The starting design is a 117-residue nanobody that lies across a largely helical surface of its target, a RelE/ParE family toxin from a type II toxin-antitoxin system.

Target sequence: MWEVKVGKDVLKRAEKLPPANRKKLLEFIRGLYVTPFPQGFDVVPVKGKKAKKFGKRGVYRVRIGDYRLIYTVNWEDRIISLVELNPRGRAYK

Starting binder sequence: QVQLQESGGGLVQAGGSLRLSCKASGISFSSSLTTWYRQAPGKERELVALIAPGGITLTVDSVKGRFTISRDNVQNTVYLEMNNLKPEDTAVYYCNALDASSGREYWGQGTQVTVSS

The two are predicted to dock like this:
């Protein structure tokens, strides 16, 4: 089983999600305790400069409705950290 | 062998309260991810609340502020405190545990909660 750490900013934003998105996020989080890549979710790697700030950890993004969850995977320690939850298209505001 | 036993369901008037319990034997809730699910007739089973080994709790929006999940590691029991109950909370409530040591998932038999208007 994986250890899953949820950042304070992720918790705050999760409280403001529409109900369907919050349910989907909770299902995803539960899945992360079993595997870094839960079935039924569209997970893609995060590359470039954003990924490099997390060092040797794998960085991934998953779509939760109109939101994107960014998380890191420490394979050696078996720790998953949820670091960002942002609306899709936030960069175009 | 692992067993999860739910209790505390029943019939209650709208606006009332119930506390569900899930007692485990054969595993420790202190090292398990424990989830309450519910299933109403004709509907899919839905996640209601979870409590992680580290003590973090998460709830779905429809029960936020009304339901509280908690754990007593000494009694090896997980609770769902349900307040301000509504008819739409009527369902069979299931306890689920993902055990860290075995990697296995376990289910209780369920307890009926019926909320009358």
């Amino acid at each position: 089983m994986w250890e899953v750490k949820v950042g304070k900013d992720v918790l705050k934003r999760a409280e403001k999600l529409p109900p369907a998105n919050r349910k989907k996020l909770l299902e995803f989080i539960r899945g992360l305790y079993v595997t870094p890549f839960p079935q039924g979710f569209d997970v893609v790697p995060v590359k470039g400069k954003k990924a490099k700030k997390f060092g040797k950890r794998g960085v991934y993004r998953v779509r939760i409705g109109d939101y994107r969850l960014i998380y890191t995977v420490n394979w050696e320690d078996r720790i998953i950290s949820l670091v960002e939850l942002n609306p899709r298209g936030r960069a175009y505001k | 062998q692992v067993q999860l036993q739910e209790s505390g369901g029943g019939l209650v008037q709208a606006g009332g309260s119930l506390r569900l319990s899930c007692k485990a034997s054969g595993i420790s809730f202190s090292s398990s991810l424990t989830t309450w699910y519910r299933q109403a007739p004709g509907k899919e089973r839905e996640l209601v609340a979870l409590i992680a080994p580290g003590g973090i709790t998460l709830t779905v929006d429809s029960v936020k502020g009304r339901f509280t999940i908690s754990r007593d590691n000494v009694q090896n029991t997980v609770y769902l405190e349900m307040n301000n109950l509504k008819p739409e909370d009527t369902a069979v409530y299931y306890c689920n545990a993902l055990d860290a040591s075995s990697g296995r998932e376990y289910w209780g038999q369920g307890t009926q909660v019926t909320v009358s208007s």

All structures and outcomes here come from computation rather than measurement. Residues are numbered sequentially along each chain, not by an antibody scheme.

The target's Arg30 forms hydrogen bonds with binder Thr35, Tyr37 and Asn96 and a salt bridge with binder Glu105. Nearby, binder Leu33, Pro53 and Leu98 rest against target Tyr33, while binder Leu47 and Leu58 cover target Leu26. CDR3 reaches the target's Met1, and the framework's Lys64 pairs with target Glu15.

When G103N is introduced, the complex is predicted to be tighter. The glycine in CDR3 has no lasting contact with the target, whereas the asparagine forms a hydrogen bond to the backbone of target Met1. An amide suits an exposed peptide backbone, and the bond probably helps anchor the loop. The substitution is kept.

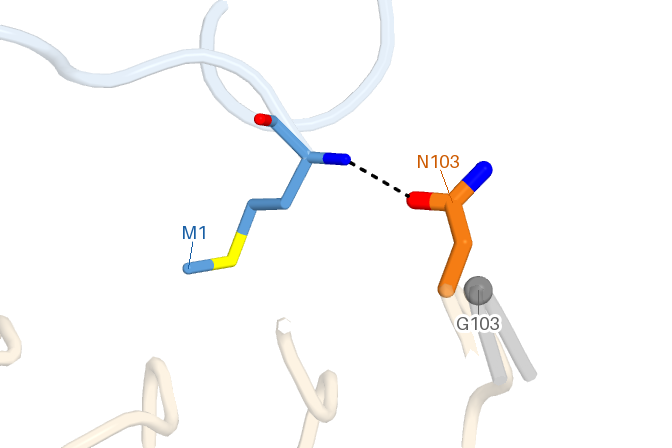
G103N beside target Met1, with the old side chain in gray, the new one in orange and the target in blue. Each close-up shows one of several predicted models, with close polar atoms joined by dashes; the text follows the consensus of the predictions, so the two can differ.

The L33A variant shows poorer predicted binding than the best design so far and is set aside. Leu33 in CDR1 lies against both Arg30 and Tyr33 of the target. With alanine the binder cannot be placed reliably, but a methyl group is presumably too short to span those side chains.

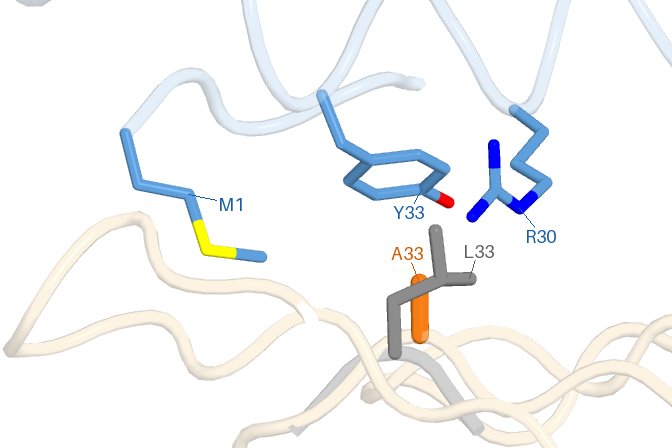
L33A with target Met1, Arg30 and Tyr33.

When T35A is introduced into the best design so far, modelled binding declines. Alanine lacks the hydroxyl with which this CDR1 threonine can hydrogen-bond to target Arg30, and it offers little surface in return. That is a plausible cause, although the variant's position on the target is uncertain. Threonine stays.

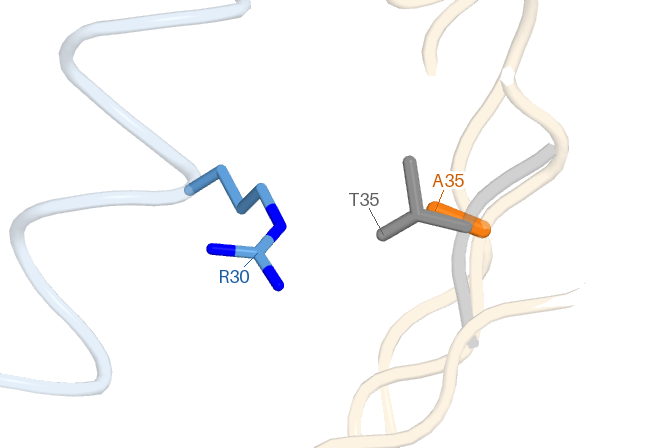
T35A near target Arg30, with the variant laid onto the earlier design's pose.

Carrying T35S+A100S, the binder is expected to interact more weakly than the best design so far, and the pair is dropped. Serine keeps a hydroxyl at the position facing target Arg30 but lacks threonine's methyl group, while in CDR3 it replaces an alanine that touches target Met1. No dependable arrangement emerges, and neither substitution can be blamed alone.

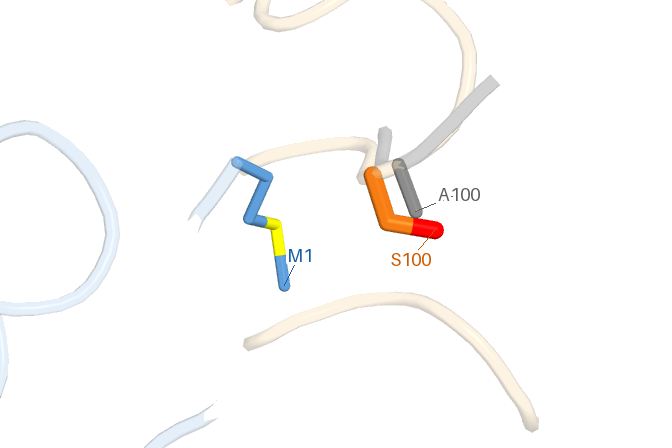
The A100S substitution beside target Met1.

Modelling suggests that, upon L33F, the binder loses much of its affinity, so leucine is retained. The variant has no trustworthy placement to compare with leucine's fit against target Arg30 and Tyr33. Since alanine also fares worse, the site seems to depend on size and shape as well as hydrophobicity.

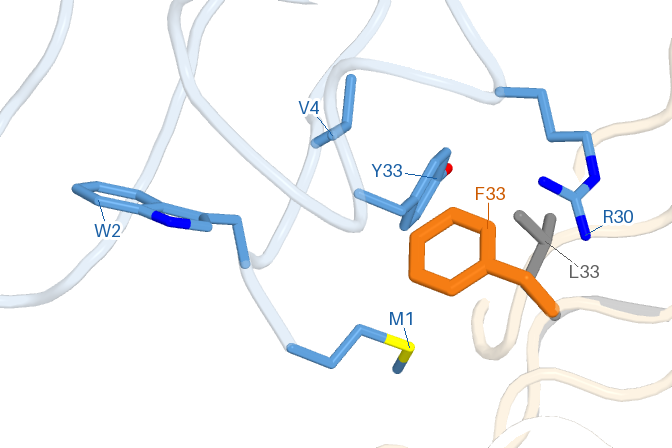
L33F, overlaid on the earlier design's pose, among target Met1, Trp2, Val4, Arg30 and Tyr33.

With L33Y+A100P, the computed complex is far weaker, and neither substitution is kept. Tyrosine again puts a ring where leucine meets target Arg30 and Tyr33, and proline constrains the CDR3 backbone where alanine meets target Met1. The new contacts cannot be established. The result echoes L33F, though the proline may contribute.

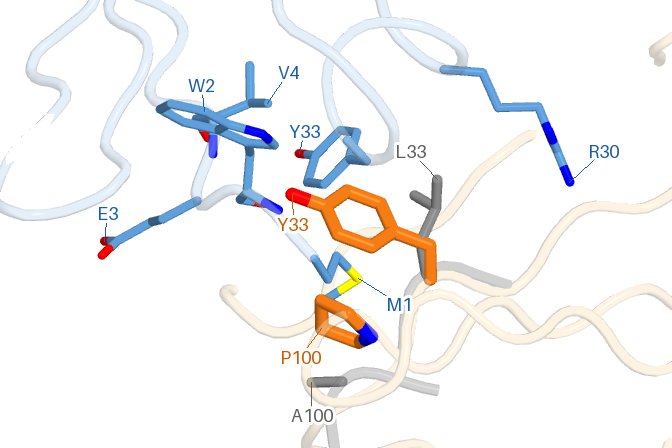
L33Y+A100P, overlaid on the earlier design's pose, with target Met1, Trp2, Glu3, Val4, Arg30 and Tyr33.

The T59F variant shows essentially unchanged predicted binding and is not adopted. Thr59 in CDR2 makes a backbone hydrogen bond to target Arg22, whereas phenylalanine only grazes that residue and target Leu26. Binder Asp61 gains packing and a salt bridge with target Arg22, while binder Tyr37 loses its packing against target Arg30. These changes may cancel.

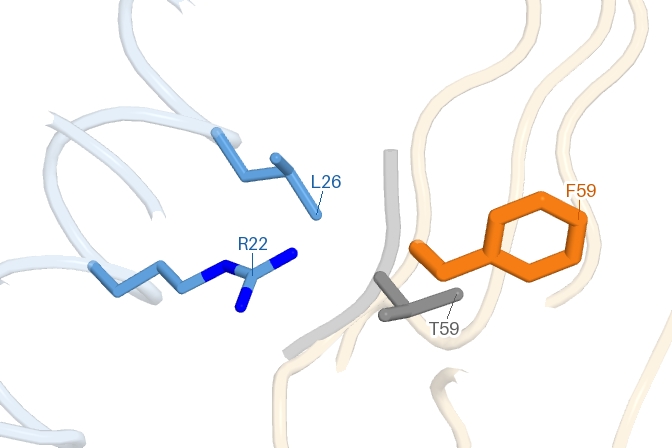
T59F beside target Arg22 and Leu26.

When A52L+D99S is introduced into the best design so far, modelled binding improves, and both substitutions are carried forward. Leu52 in CDR2 meets target Tyr33 as alanine did, and Ser99 in CDR3 brushes target Met1 where aspartate had no stable partner. Binder Leu50, Pro53 and Leu98 pick up contacts with target Leu26, Tyr33 and Arg30, respectively. Meanwhile binder Thr35 loses its hydrogen bond, and binder Leu58 and Leu98 release target Ile29 and Tyr33, respectively. The benefit may lie in this repacking, but it cannot be assigned to either substitution.

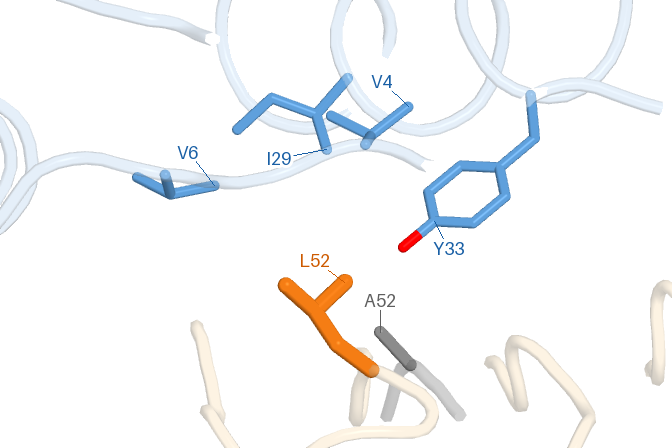
A52L among target Val4, Val6, Ile29 and Tyr33.

Carrying R104A, the binder forms a predicted interaction that roughly matches that of the best design so far. Both side chains merely skim target Met1, which suggests that this CDR3 arginine contributes little through its length or charge. The substitution is not taken up.

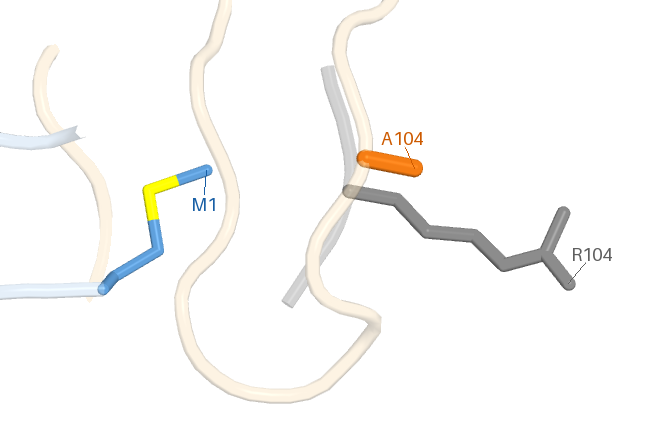
R104A beside target Met1.

Upon A100R, the binder is predicted to gain substantially in affinity. Ala100 by now has no consistent target contact, but the long arginine reaches Glu3 on a target strand, lying against it and forming a salt bridge. This charge pair probably outweighs the loss of packing between binder Leu52 and target Tyr33. The variant becomes the best design so far.

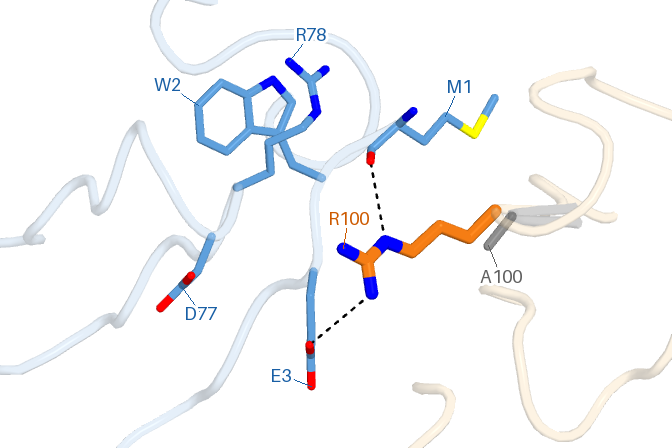
A100R with target Met1, Trp2, Glu3, Asp77 and Arg78.

When I56T is introduced, the modelled complex is about as tight as before, and isoleucine stays. Either residue at this CDR2 position rests on target Leu11. Threonine is also branched and carries a methyl group, which apparently suffices for this contact.

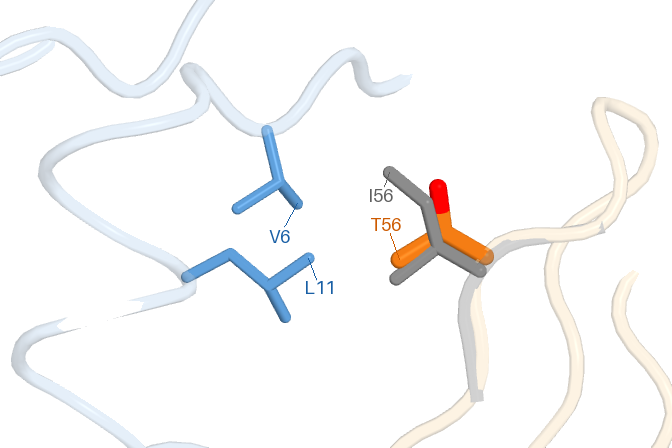
I56T beside target Val6 and Leu11.

The L50S+E105L variant shows far poorer predicted binding and is discarded. It removes both the CDR2 leucine that covers target Leu26 and the CDR3 carboxylate that pairs with target Arg30. Either loss could be costly, and the binder's placement is too uncertain to show what the new residues do.

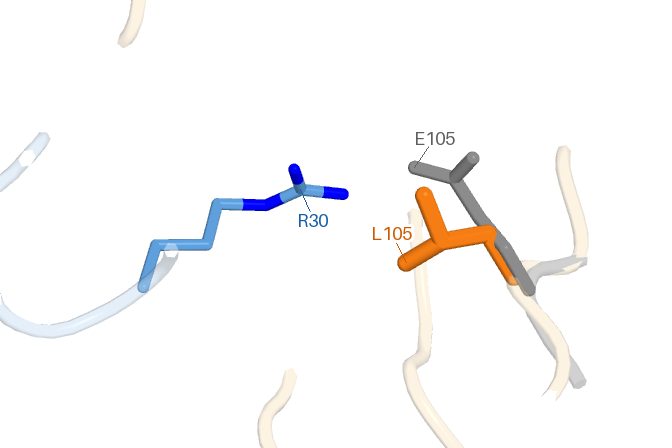
E105L near target Arg30, with the variant superimposed on the earlier design's pose.

When T35N+R104I enters the best design so far, computed binding declines sharply, and the pair is rejected. Asn35, like the threonine at this stage, scarcely reaches target Arg30, and Ile104 gives up arginine's faint contact with target Met1. Binder Leu98 also leaves target Arg30, and binder Asn103 loses its hydrogen bond to target Met1. The tolerance of R104A casts suspicion on Asn35, but a branched isoleucine could disturb CDR3 where alanine does not.

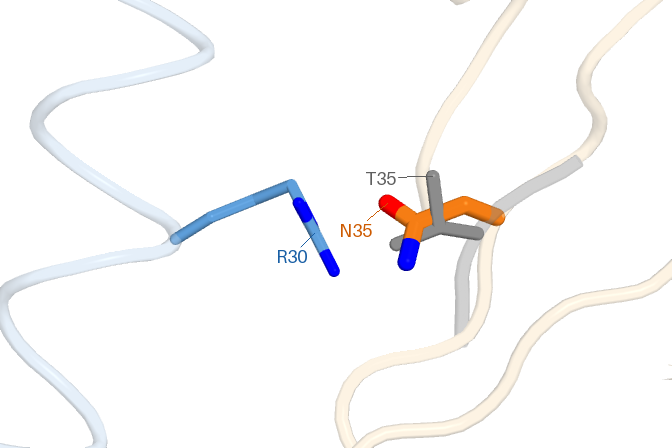
T35N beside target Arg30.

Carrying L52E, the binder is expected to interact far more weakly than the best design so far, so leucine remains. It lightly touches target Val4, Val6 and Tyr33, whereas glutamate forms a hydrogen bond to that tyrosine. The bond probably cannot repay the cost of drawing a charge out of water onto a mostly nonpolar patch.

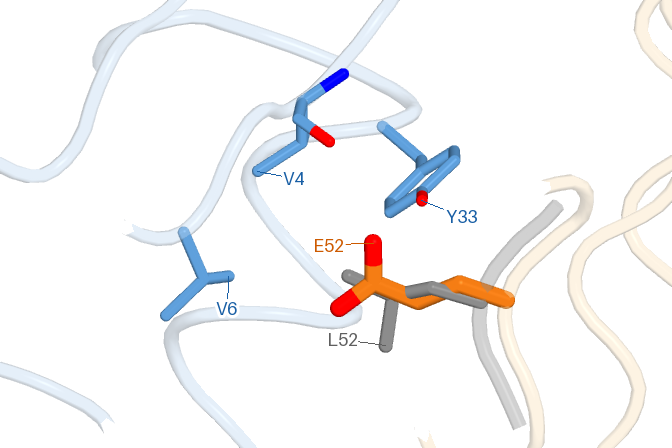
L52E among target Val4, Val6 and Tyr33.

Modelling suggests that T59L+R100W costs the binder a great deal of affinity, and neither is retained. Leu59 makes a backbone hydrogen bond to target Arg22, where threonine now only brushes target Arg22 and Leu26. Trp100 spreads over target Met1, Trp2 and Glu3 but cannot form arginine's salt bridge. The missing charge is a likely cause, though this variant does not isolate it.

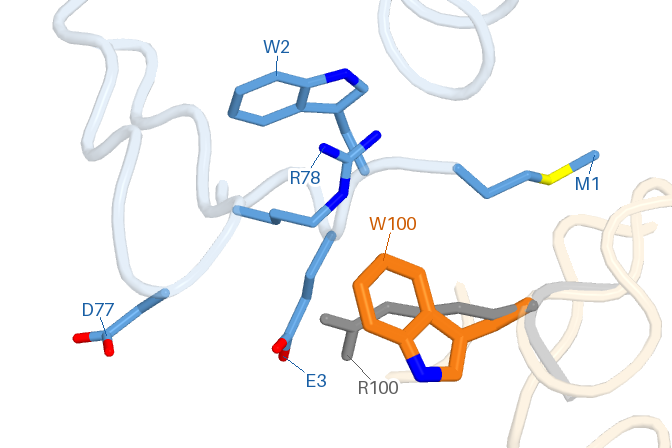
R100W with target Met1, Trp2, Glu3, Asp77 and Arg78.

With T35P+I56N, the predicted complex is much weaker, and the pair is dropped. Proline stays at the fringe of target Arg30, and asparagine preserves isoleucine's contact with target Leu11, so the direct contacts explain little. Binder Pro53 and Leu98 lose their hold on target Tyr33 and Met1, respectively. Proline may distort the binder's backbone, or asparagine may be too polar for its neighbour.

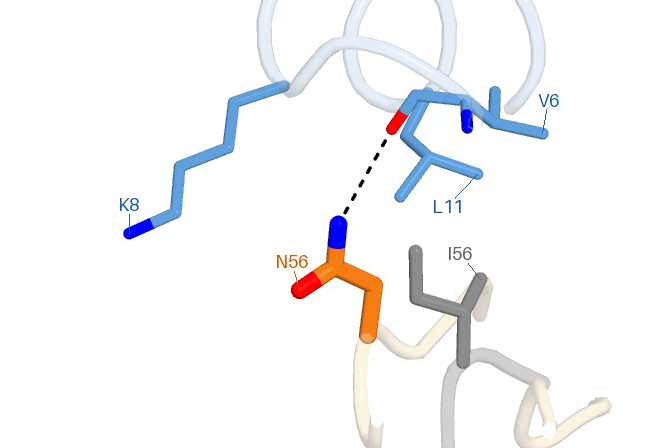
I56N beside target Val6, Lys8 and Leu11.

The R100Y variant shows much poorer computed binding, and arginine stays. Tyrosine lies against target Met1, Trp2, Glu3 and Tyr33 and hydrogen-bonds to the backbone of that tryptophan, while binder Glu46 gains a salt bridge to target Lys23. Yet the charge pair with target Glu3 is gone, and broader contact apparently does not replace it.

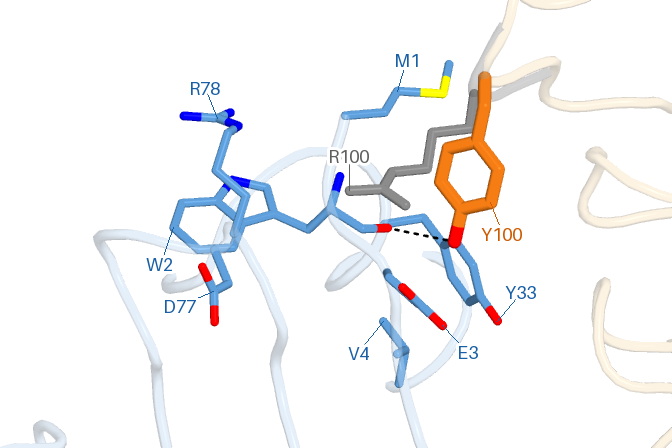
R100Y with target Met1, Trp2, Glu3, Val4, Tyr33, Asp77 and Arg78.

When L50I+R100I is introduced into the best design so far, predicted binding falls steeply, and both are left behind. Ile50 covers target Leu26 as leucine does, but Ile100 trades the salt bridge with target Glu3 for contact with target Tyr33. Binder Leu52 and Asn103 gain packing against target Tyr33 and Met1, respectively, and binder Leu98 leaves target Arg30. The other replacements of Arg100 point to the lost charge, without clearing L50I.

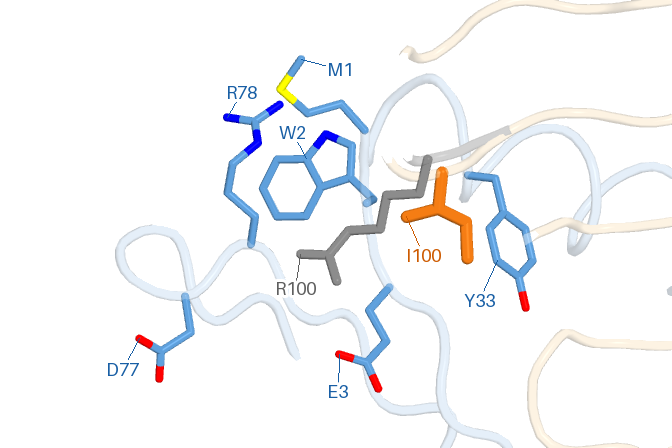
R100I with target Met1, Trp2, Glu3, Tyr33, Asp77 and Arg78.

Carrying T35L, the binder forms a stronger modelled interaction than the best design so far, and the substitution is kept. Threonine has only marginal contact with target Arg30, whereas leucine settles against it. Binder Tyr37 loses its own packing there, and binder Arg100 gains hydrogen bonds to the backbone of target Asp77 and Arg78. Arginine has a hydrocarbon stem as well as a charged tip, and leucine may cover it better than the smaller or more polar residues tried here.

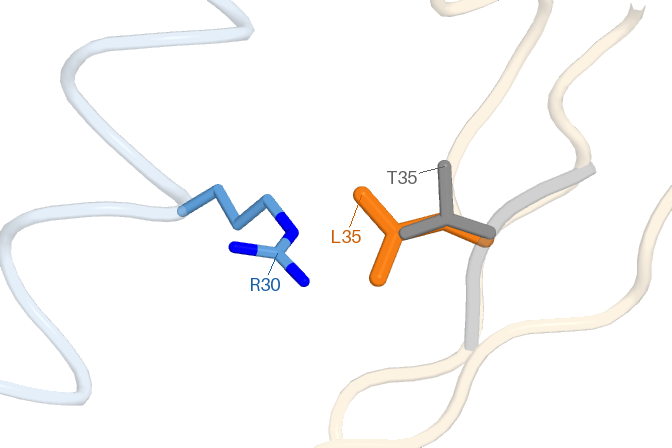
T35L beside target Arg30.

The best design overall carries T35L+A52L+D99S+A100R+G103N. It is predicted to bind far better than the starting design, with a confidently modelled interface.

Final binder sequence: QVQLQESGGGLVQAGGSLRLSCKASGISFSSSLTLWYRQAPGKERELVALILPGGITLTVDSVKGRFTISRDNVQNTVYLEMNNLKPEDTAVYYCNALSRSSNREYWGQGTQVTVSS

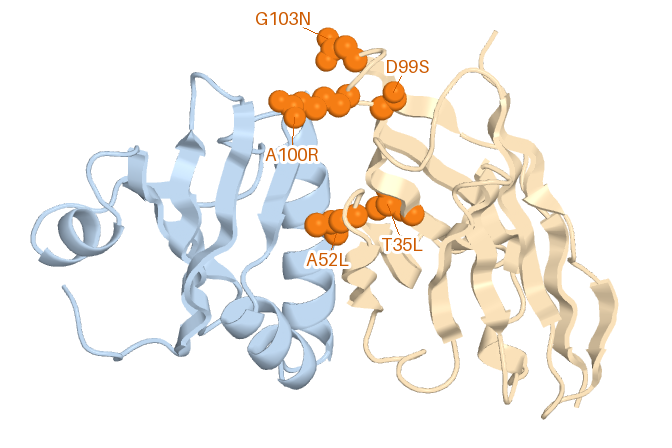
The final complex, with the target in pale blue, the binder in pale orange and side chains that differ from the start as orange spheres.

The predictions favor a binder that surrounds target Arg30 with both polar and nonpolar partners: hydrogen bonds from Tyr37 and Asn96, a negative charge from Glu105, and leucines at binder positions 33, 35 and 98. They also favor arginine at binder position 100, reaching target Glu3 and the backbone of target Asp77 and Arg78, and asparagine at 103 for the backbone of target Met1. In CDR2, the nonpolar Leu50, Leu52, Pro53, Ile56 and Leu58 suit the target surface formed by Val6, Leu11, Leu26 and Tyr33.

The binder appears to tolerate threonine at 56, phenylalanine at 59 or alanine at 104, without benefit. The predictions disfavor alanine or an aromatic ring at 33, alanine at 35, a carboxylate at 52, and the joint loss of Leu50 and Glu105. They also weigh against exchanging Arg100 for an aromatic or aliphatic residue, even one that touches more of the target.